# Antibody Fv substitutions against a HypC/HybG/HupF family chaperone

The target is a bacterial hydrogenase formation chaperone of the HypC/HybG/HupF family.

Target sequence: MCLALPGRVTAIMGDDPMMRIGKVAFSGVITEVNLCFVPDAKVGDYVLVHAGFAITTLDETAAARTFEYLHQERASTLLPES

Starting Fv, numbered sequentially along each chain: VH: EVQLEQSGAELMKPGASVKISCKATGYTSPFYTMEWIKQRPGHSLEWIGEIDPLLGNTYYNEKVKGKVTFTADASSNTAYMQLSSLTSEDSAVYYCARTWKGNSYWGQGTTLTVSS VL: DIELTQSPATLSVTPGDSVSLSCRASQSIRDDLHWYQQKSHESPRLLIKYTSTLMSGIPSRFSGSGSGTDFTLSINSVETEDFGVYFCQQVITLPFTFGGGTKLDIK

Predicted structure:
């Protein structure tokens, strides 16, 4: 199973698109994430994060569906929590 | 279409607490992210903070630390802001809003008057 | 916190005039600036997102420009329904602060 976690961008640092770092909030935890694969990401966007990289952005509906899926998976898999 | 409906105006005494509600309608799934904005008469808009129940996160502007508490009920698509230890400085119109990705959904505002 | 300074505080004009409203940030906010209009006794209305993207239903006489720290809202040929208060908001980092507003008044 390939684990990608949804999070929300709370800050973006750096002007160079190839060196942009975002602060991404996950369930009570904020961590730094490389945004090089999502150059159009903005603060407030939901992103899927894998291996320290944001791999795609999500709209609100897709983010809500992803969280619903992960709630079901938490009963059978270990996920990061605050 | 998305609409935000806020609870009605409140007249309160200093030292009391009040809870303002904001119900989101027009969604087919739970609505999770909500921002709160304060506007005192003759003053600018003040961003108070946000609640993101999808992640279980809240953010409070440092200027309101200890004054406000955000909660949400995903089953009813309703967000709440509680203000405690009210003073005359808390008299304002309070808005809930959703501006994510440049969307512009604003509640009608809730007028709070705190007078002795 | 990022401070936004709007100028002028009040701008008095005659319908048909063209105007520019300024918003300056205390540090670079790239293009992450929104413009709102608030009429008396109403909720704010988003006019322009991300510096220059006009919201659906907003007249084309409104436009936005700028980047970094210096931003402008322009209204070509002001109409009577345009009078009110205009706010800028930065959306680059929490807390998403607002400017002090510019009141657009009829002269």
């Amino acid at each position: 199973m390939c684990l990608a976690l949804p999070g929300r961008v709370t800050a973006i640092m750096g002007d160079d698109p190839m060196m942009r770092i975002g602060k991404v909030a996950f369930s009570g935890v904020i961590t730094e994430v490389n945004l090089c694969f999502v150059p159009d990401a903005k603060v407030g966007d939901y992103v899927l994060v894998h291996a320290g990289f944001a791999i795609t952005t999500l709209d609100e509906t897709a983010a809500a569906r992803t969280f619903e899926y992960l709630h079901q998976e938490r009963a059978s898999t270990l996920l990061p929590e605050s | 279409e998305v609409q935000l409906e806020q609870s009605g105006a409140e007249l309160m005494k200093p030292g009391a607490s009040v809870k303002i509600s904001c119900k989101a309608t027009g969604y087919t799934s739970p609505f999770y992210t909500m921002e709160w904005i304060k506007q005192r008469p003759g003053h600018s808009l003040e961003w108070i903070g946000e609640i993101d129940p999808l992640l279980g996160n809240t953010y409070y502007n440092e200027k309101v630390k200890g004054k406000v508490t955000f909660t949400a009920d995903a089953s009813s698509n309703t967000a709440y802001m509680q203000l405690s230890s009210l003073t005359s400085e808390d008299s304002a119109v309070y808005y809930c809003a959703r501006t994510w990705k440049g969307n512009s959904y604003w509640g009608q505002g809730t007028t709070l008057t705190v007078s002795s | 916190d990022i401070e936004l300074t709007q100028s002028p505080a009040t701008l008095s004009v005659t319908p048909g005039d063209s105007v520019s409203l300024s918003c300056r940030a205390s540090q670079s906010i790239r293009d992450d600036l929104h413009w709102y209009q608030q009429k008396s006794h109403e909720s704010p209305r988003l006019l322009i997102k991300y510096t220059s993207t006009l919201m659906s239903g907003i007249p084309s006489r409104f436009s936005g420009s700028g980047s970094g720290t210096d931003f402008t809202l322009s209204i070509n040929s002001v109409e009577t329904e345009d009078f009110g208060v205009y706010f800028c908001q930065q959306v680059i980092t929490l807390p998403f602060t607002f400017g002090g507003g510019t009141k657009l008044d009829i002269k």

All complexes are modelled, so every binding outcome is a prediction rather than a measurement.

## Round 1: heavy-chain T33W

Heavy-chain T33, in CDR-H1, rests against target R8 and hydrogen-bonds to target Y46. Replacing it with tryptophan leaves predicted binding about level, and the starting Fv remains the working design. W33 keeps the R8 contact without the hydrogen bond, suggesting that this bond is dispensable.

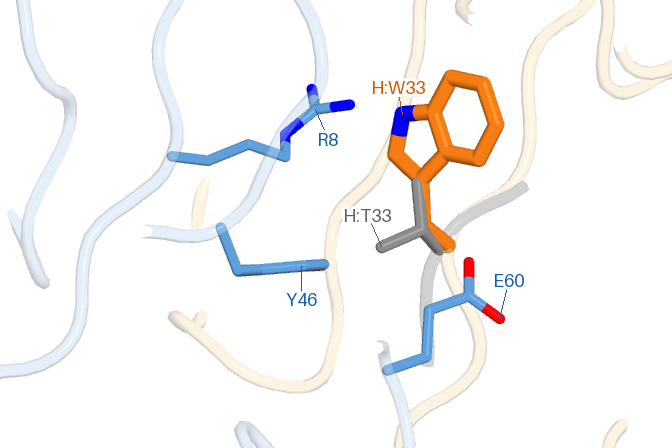
Heavy-chain T33W, with the old side chain in gray, the new one in orange and target R8, Y46 and E60 in blue. Each close-up shows one of several predicted models, with close polar atoms joined by dashes; some don't hold up in repeat predictions, and the text doesn't count them.

## Round 2: light-chain D31E and D32W

These substitutions alter two CDR-L1 aspartates that both form salt bridges with target K42. The result is a predicted loss. No reliable pose emerges, but replacing a small acid with a bulky neutral ring probably weakens the charge pairing.

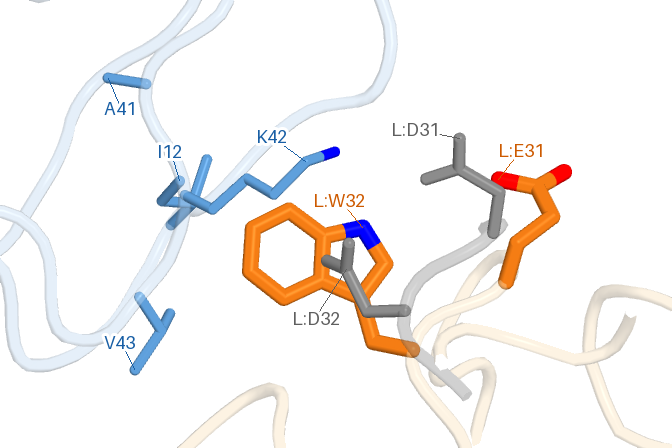
Light-chain D31E and D32W near target I12, A41, K42 and V43.

## Round 3: heavy-chain R98G

R98G removes the CDR-H3 side chain that forms a salt bridge with target E60. A predicted loss follows. The modelled complex is uncertain, though the missing charge and a more flexible loop are both plausible causes.

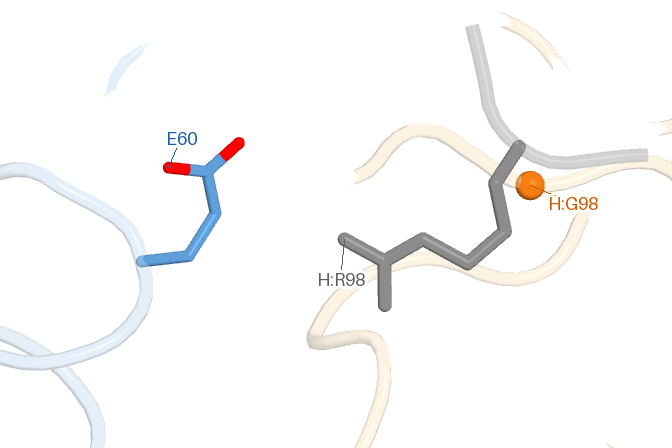
Heavy-chain R98G with target E60.

## Round 4: heavy-chain K101R

Heavy-chain K101, in CDR-H3, only grazes target D45. Arginine here brings a predicted gain and enters the working design. R101 forms a salt bridge with D45, lies against target K42 and D45, and hydrogen-bonds to the backbone of target D40. Its broad guanidinium group likely reaches partners that lysine's single amine cannot.

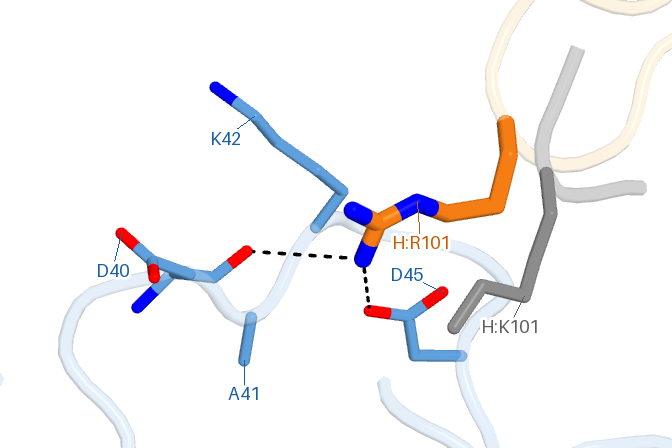
Heavy-chain K101R beside target D40, A41, K42 and D45.

## Round 5: heavy-chain T33V and W100K

Heavy-chain T33 now only brushes target R8 and Y46, while W100 in CDR-H3 contacts target G44, D45, D59 and E60, hydrogen-bonding to the first two. Together, T33V and W100K give a predicted gain and are kept. V33 sits against R8, and K100 retains the G44 contact. Lysine may suit the acidic surroundings, but neither substitution can be credited alone.

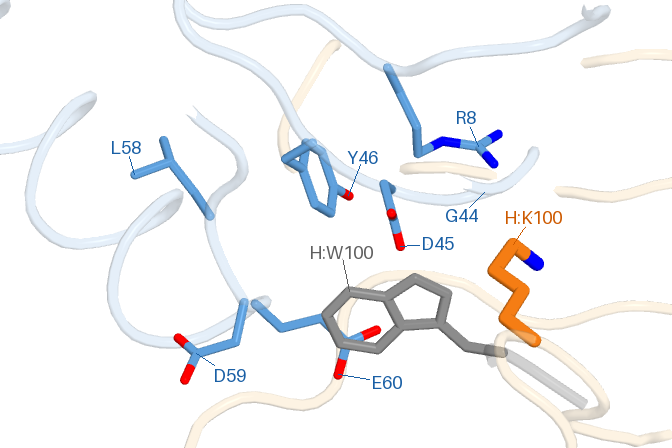
Heavy-chain W100K among target residues including G44, D45, D59 and E60.

## Round 6: light-chain Y50F

Y50F takes the hydroxyl off a CDR-L2 ring that leans on target K42. This produces a predicted loss. F50 still meets K42, so the contacts do not explain the result.

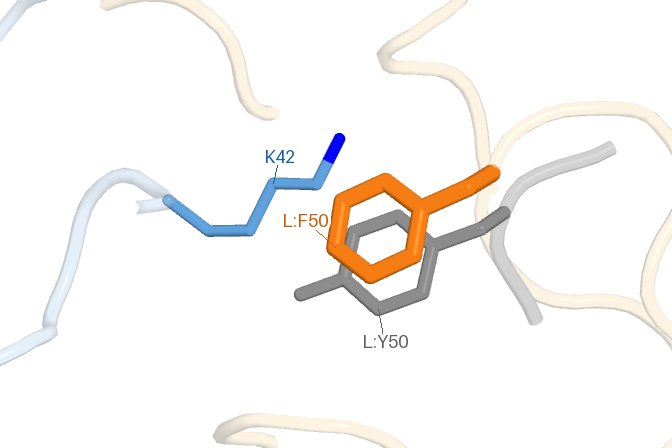
Light-chain Y50F with target K42.

## Round 7: heavy-chain R98K and light-chain Y50M

Heavy-chain R98 pairs with target E60, and light-chain Y50 touches target K42. Changing them to lysine and methionine causes a large predicted loss. K98 preserves the salt bridge, but M50 has no stable contact, and heavy-chain R101 lets go of target D40 and K42. Disruption around K42 may contribute, although the two effects are not separated.

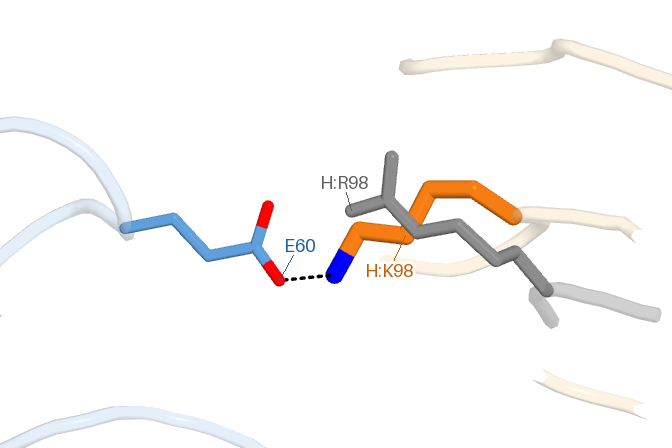
Heavy-chain R98K with target E60.

## Round 8: light-chain T93Y

Light-chain T93, in CDR-L3, lies against target A11. With tyrosine in its place, the design shows a predicted loss. Y93 finds no lasting partner, and heavy-chain N57 loses its hydrogen bond to the target F26 backbone. The ring may be too large for the space that threonine occupies.

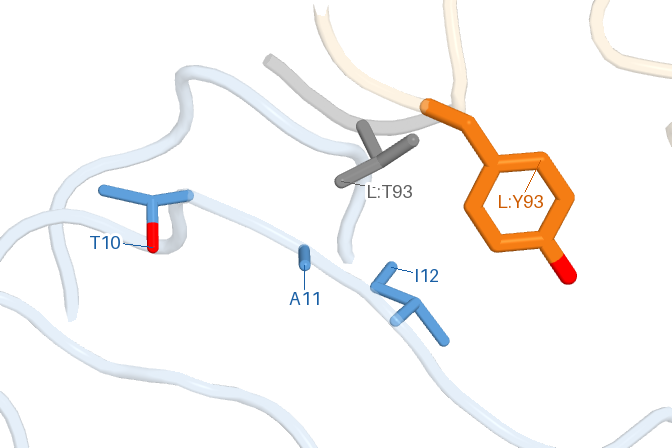
Light-chain T93Y alongside target T10, A11 and I12.

## Round 9: heavy-chain L55T and light-chain Y50V

Heavy-chain L55, in CDR-H2, contacts target A25, Y46 and F67 and makes a backbone hydrogen bond to target S27. Light-chain Y50 meets target K42. Combining L55T and Y50V leads to a large predicted loss. The binder cannot be placed with confidence, perhaps because both smaller side chains offer less nonpolar surface.

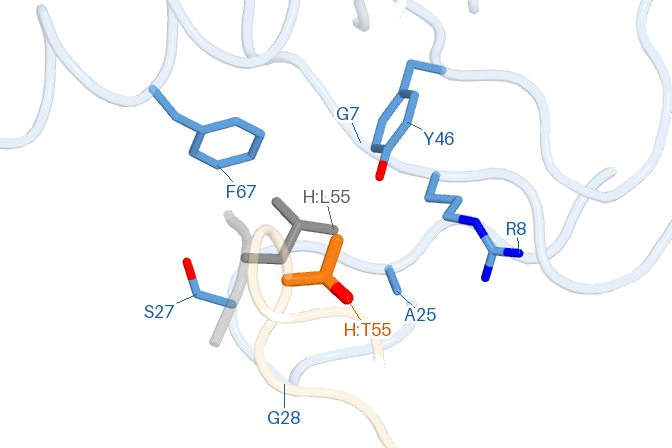
Heavy-chain L55T with target residues including A25, S27, Y46 and F67.

## Round 10: heavy-chain D52S and L54V

In CDR-H2, D52 forms a salt bridge with target R8 and a hydrogen bond with target Y46, while L54 nestles among target Y46, A63, A64 and F67. The predicted loss on changing them to serine and valine is large. No trustworthy pose results. Removing the charge, shortening the hydrophobic side chain or both could be responsible.

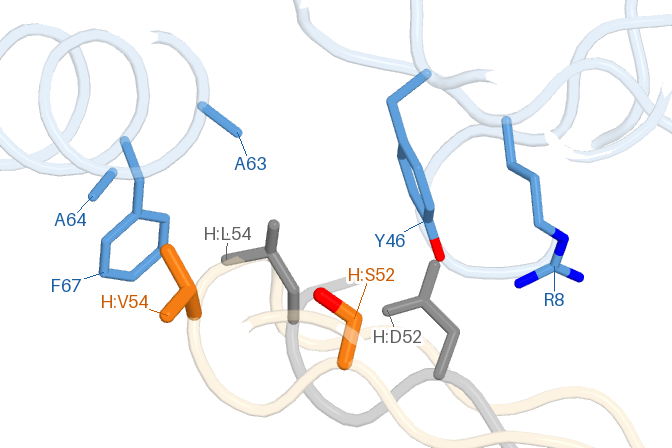
Heavy-chain D52S and L54V near target R8, Y46, A63, A64 and F67.

## Round 11: heavy-chain R101S and light-chain I92T

Heavy-chain R101 engages target D40, K42 and D45. Light-chain I92, in CDR-L3, presses against target I12 and shares a backbone hydrogen bond with it. R101S with I92T yields a predicted loss. S101 only skims target E60, and T92 target V43, while light-chain T93 and L94 lose contacts with target A11 and T10. Either weakened patch could account for the outcome.

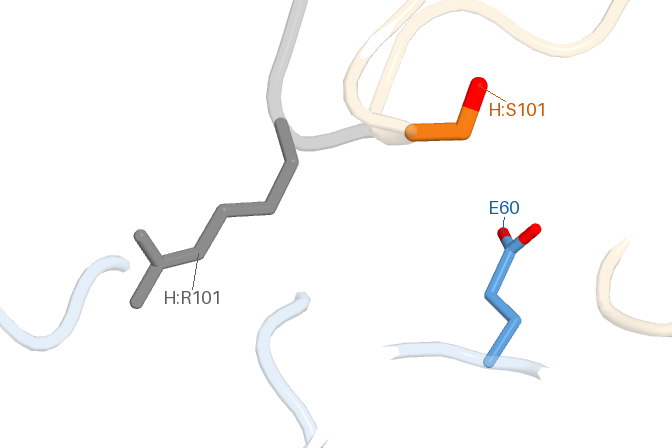
Heavy-chain R101S near target E60, with the old binder laid onto the new pose.

## Round 12: light-chain R30D and I92T

Light-chain R30, in CDR-L1, sits near the like charges of target R20 and K42, and light-chain I92 holds target I12. Pairing R30D with I92T ends in a predicted loss. D30 gains no steady partner, and contacts along target T10 to I12 fall away as in round 11. The repetition implicates I92T, though it is never tested alone.

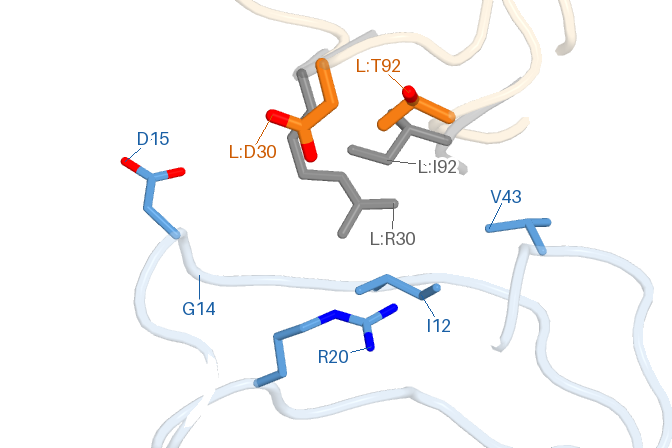
Light-chain R30D and I92T with target I12, G14, D15, R20 and V43.

## Round 13: heavy-chain V33T and R98G

V33T restores threonine where valine touches target R8, and R98G removes the salt bridge to target E60. The pair incurs a large predicted loss. As with R98G alone, the pose is unresolved, consistent with a role for the arginine, but the share due to V33T is unclear.

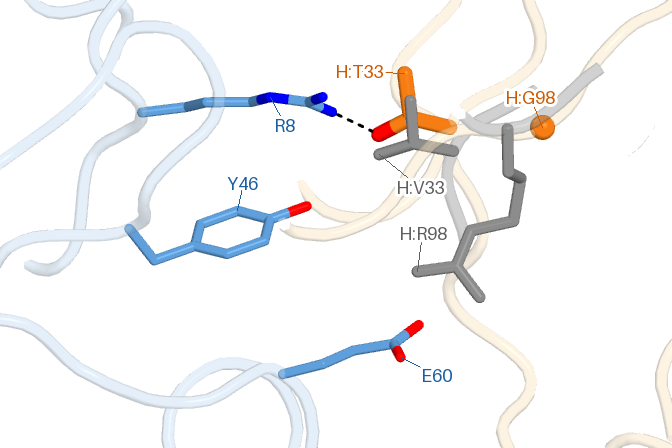
Heavy-chain V33T and R98G with target R8, Y46 and E60.

## Round 14: heavy-chain L54I and G56D

Heavy-chain L54 touches target Y46, A63, A64 and F67, whereas nearby G56 has no consistent target contact. L54I and G56D deliver a predicted gain, and both join the working design. I54 trades F67 for target E60, and heavy-chain L55 picks up target P6 while losing its bond to target S27. D56 remains unengaged. A better hydrophobic fit is plausible, but so is an indirect effect of the aspartate.

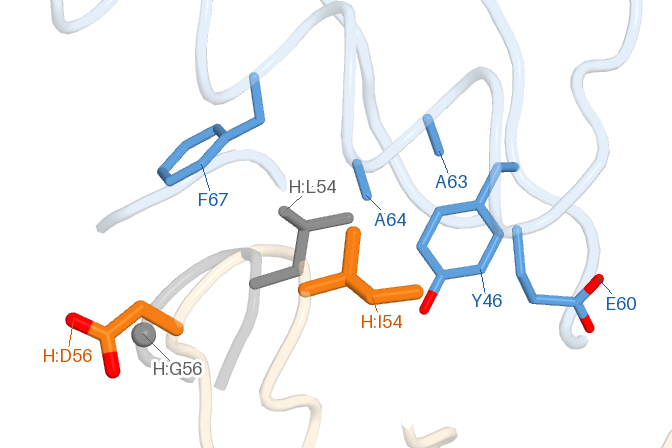
Heavy-chain L54I and G56D with target Y46, E60, A63, A64 and F67.

## Round 15: heavy-chain M34I

M34I changes a CDR-H1 residue with no sustained target contact. It gives a predicted gain and is carried forward. I34 also stays off the target, but heavy-chain P30 now reaches target A64, and heavy-chain K100 forms a salt bridge with target E60 and no longer lies near target R8. The branched side chain may reposition the loops from within the domain.

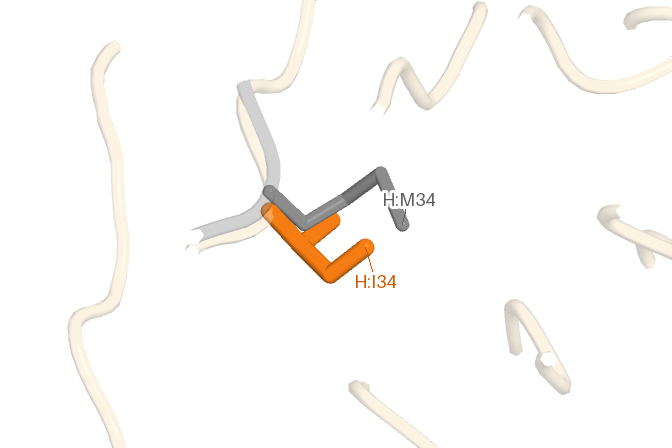
Heavy-chain M34I, with no target residue close enough to draw.

## Round 16: heavy-chain I54Y and R101Y

Heavy-chain I54 contacts target Y46, E60, A63 and A64, and heavy-chain R101 engages target D40, K42 and D45. Tyrosine at both positions brings a large predicted loss. The pose shifts, placing Y54 on target F67 and Y101 on target Y46, D59 and E60. Added bulk and the missing salt bridge probably disfavor the earlier arrangement.

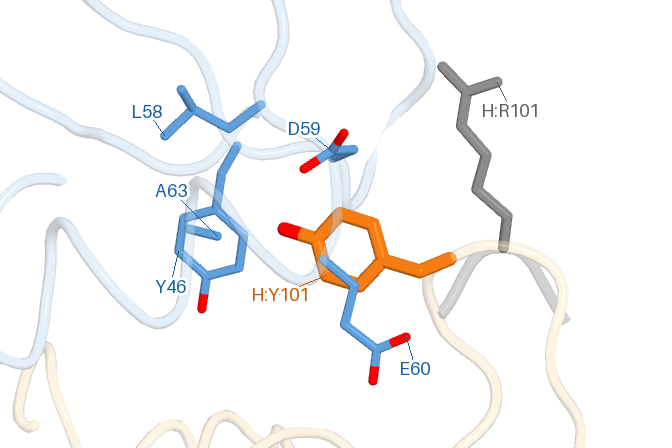
Heavy-chain R101Y near target Y46, L58, D59, E60 and A63, with the old binder laid onto the new pose.

## The final design

The best design is the working design from round 15, which shows a large predicted gain over the start. It carries heavy-chain T33V, M34I, L54I, G56D, W100K and K101R, with the light chain unchanged.

Final sequence: VH: EVQLEQSGAELMKPGASVKISCKATGYTSPFYVIEWIKQRPGHSLEWIGEIDPILDNTYYNEKVKGKVTFTADASSNTAYMQLSSLTSEDSAVYYCARTKRGNSYWGQGTTLTVSS VL: DIELTQSPATLSVTPGDSVSLSCRASQSIRDDLHWYQQKSHESPRLLIKYTSTLMSGIPSRFSGSGSGTDFTLSINSVETEDFGVYFCQQVITLPFTFGGGTKLDIK

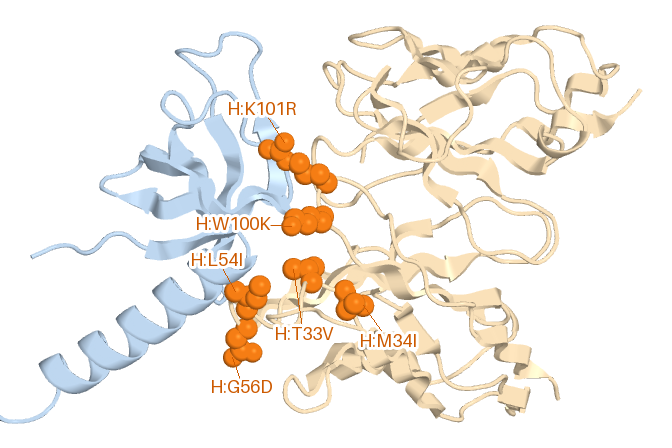
The final complex, with the target in pale blue, the binder in pale orange and side chains that differ from the start as orange spheres.

## What the predictions favor

The predictions favor matching the target's charges patch by patch. Heavy-chain R101 and K100 supply positive charges for target D45 and E60, with arginine preferred over lysine at 101. Acidic heavy-chain E50 pairs with target R8, heavy-chain D52 hydrogen-bonds to target Y46, and light-chain D31, D32 and Y50 surround target K42. Heavy-chain R98 appears worth retaining, although its salt bridge is not among the final contacts.

Medium-sized aliphatic side chains at heavy-chain 54 and 55 suit the surface formed by target Y46, A63, A64 and F67. Light-chain I92, T93 and L94 follow target T10 to I12 through side-chain contacts and backbone hydrogen bonds. Isoleucine at heavy-chain 34 seems to help indirectly.

Single substitutions argue against glycine at heavy-chain 98, phenylalanine at light-chain 50 and tyrosine at light-chain 93. Paired substitutions caution, less specifically, against shrinking the CDR-H2 contact residues, altering the CDR-L1 aspartates, placing threonine at light-chain 92, or putting tyrosines at heavy-chain 54 and 101.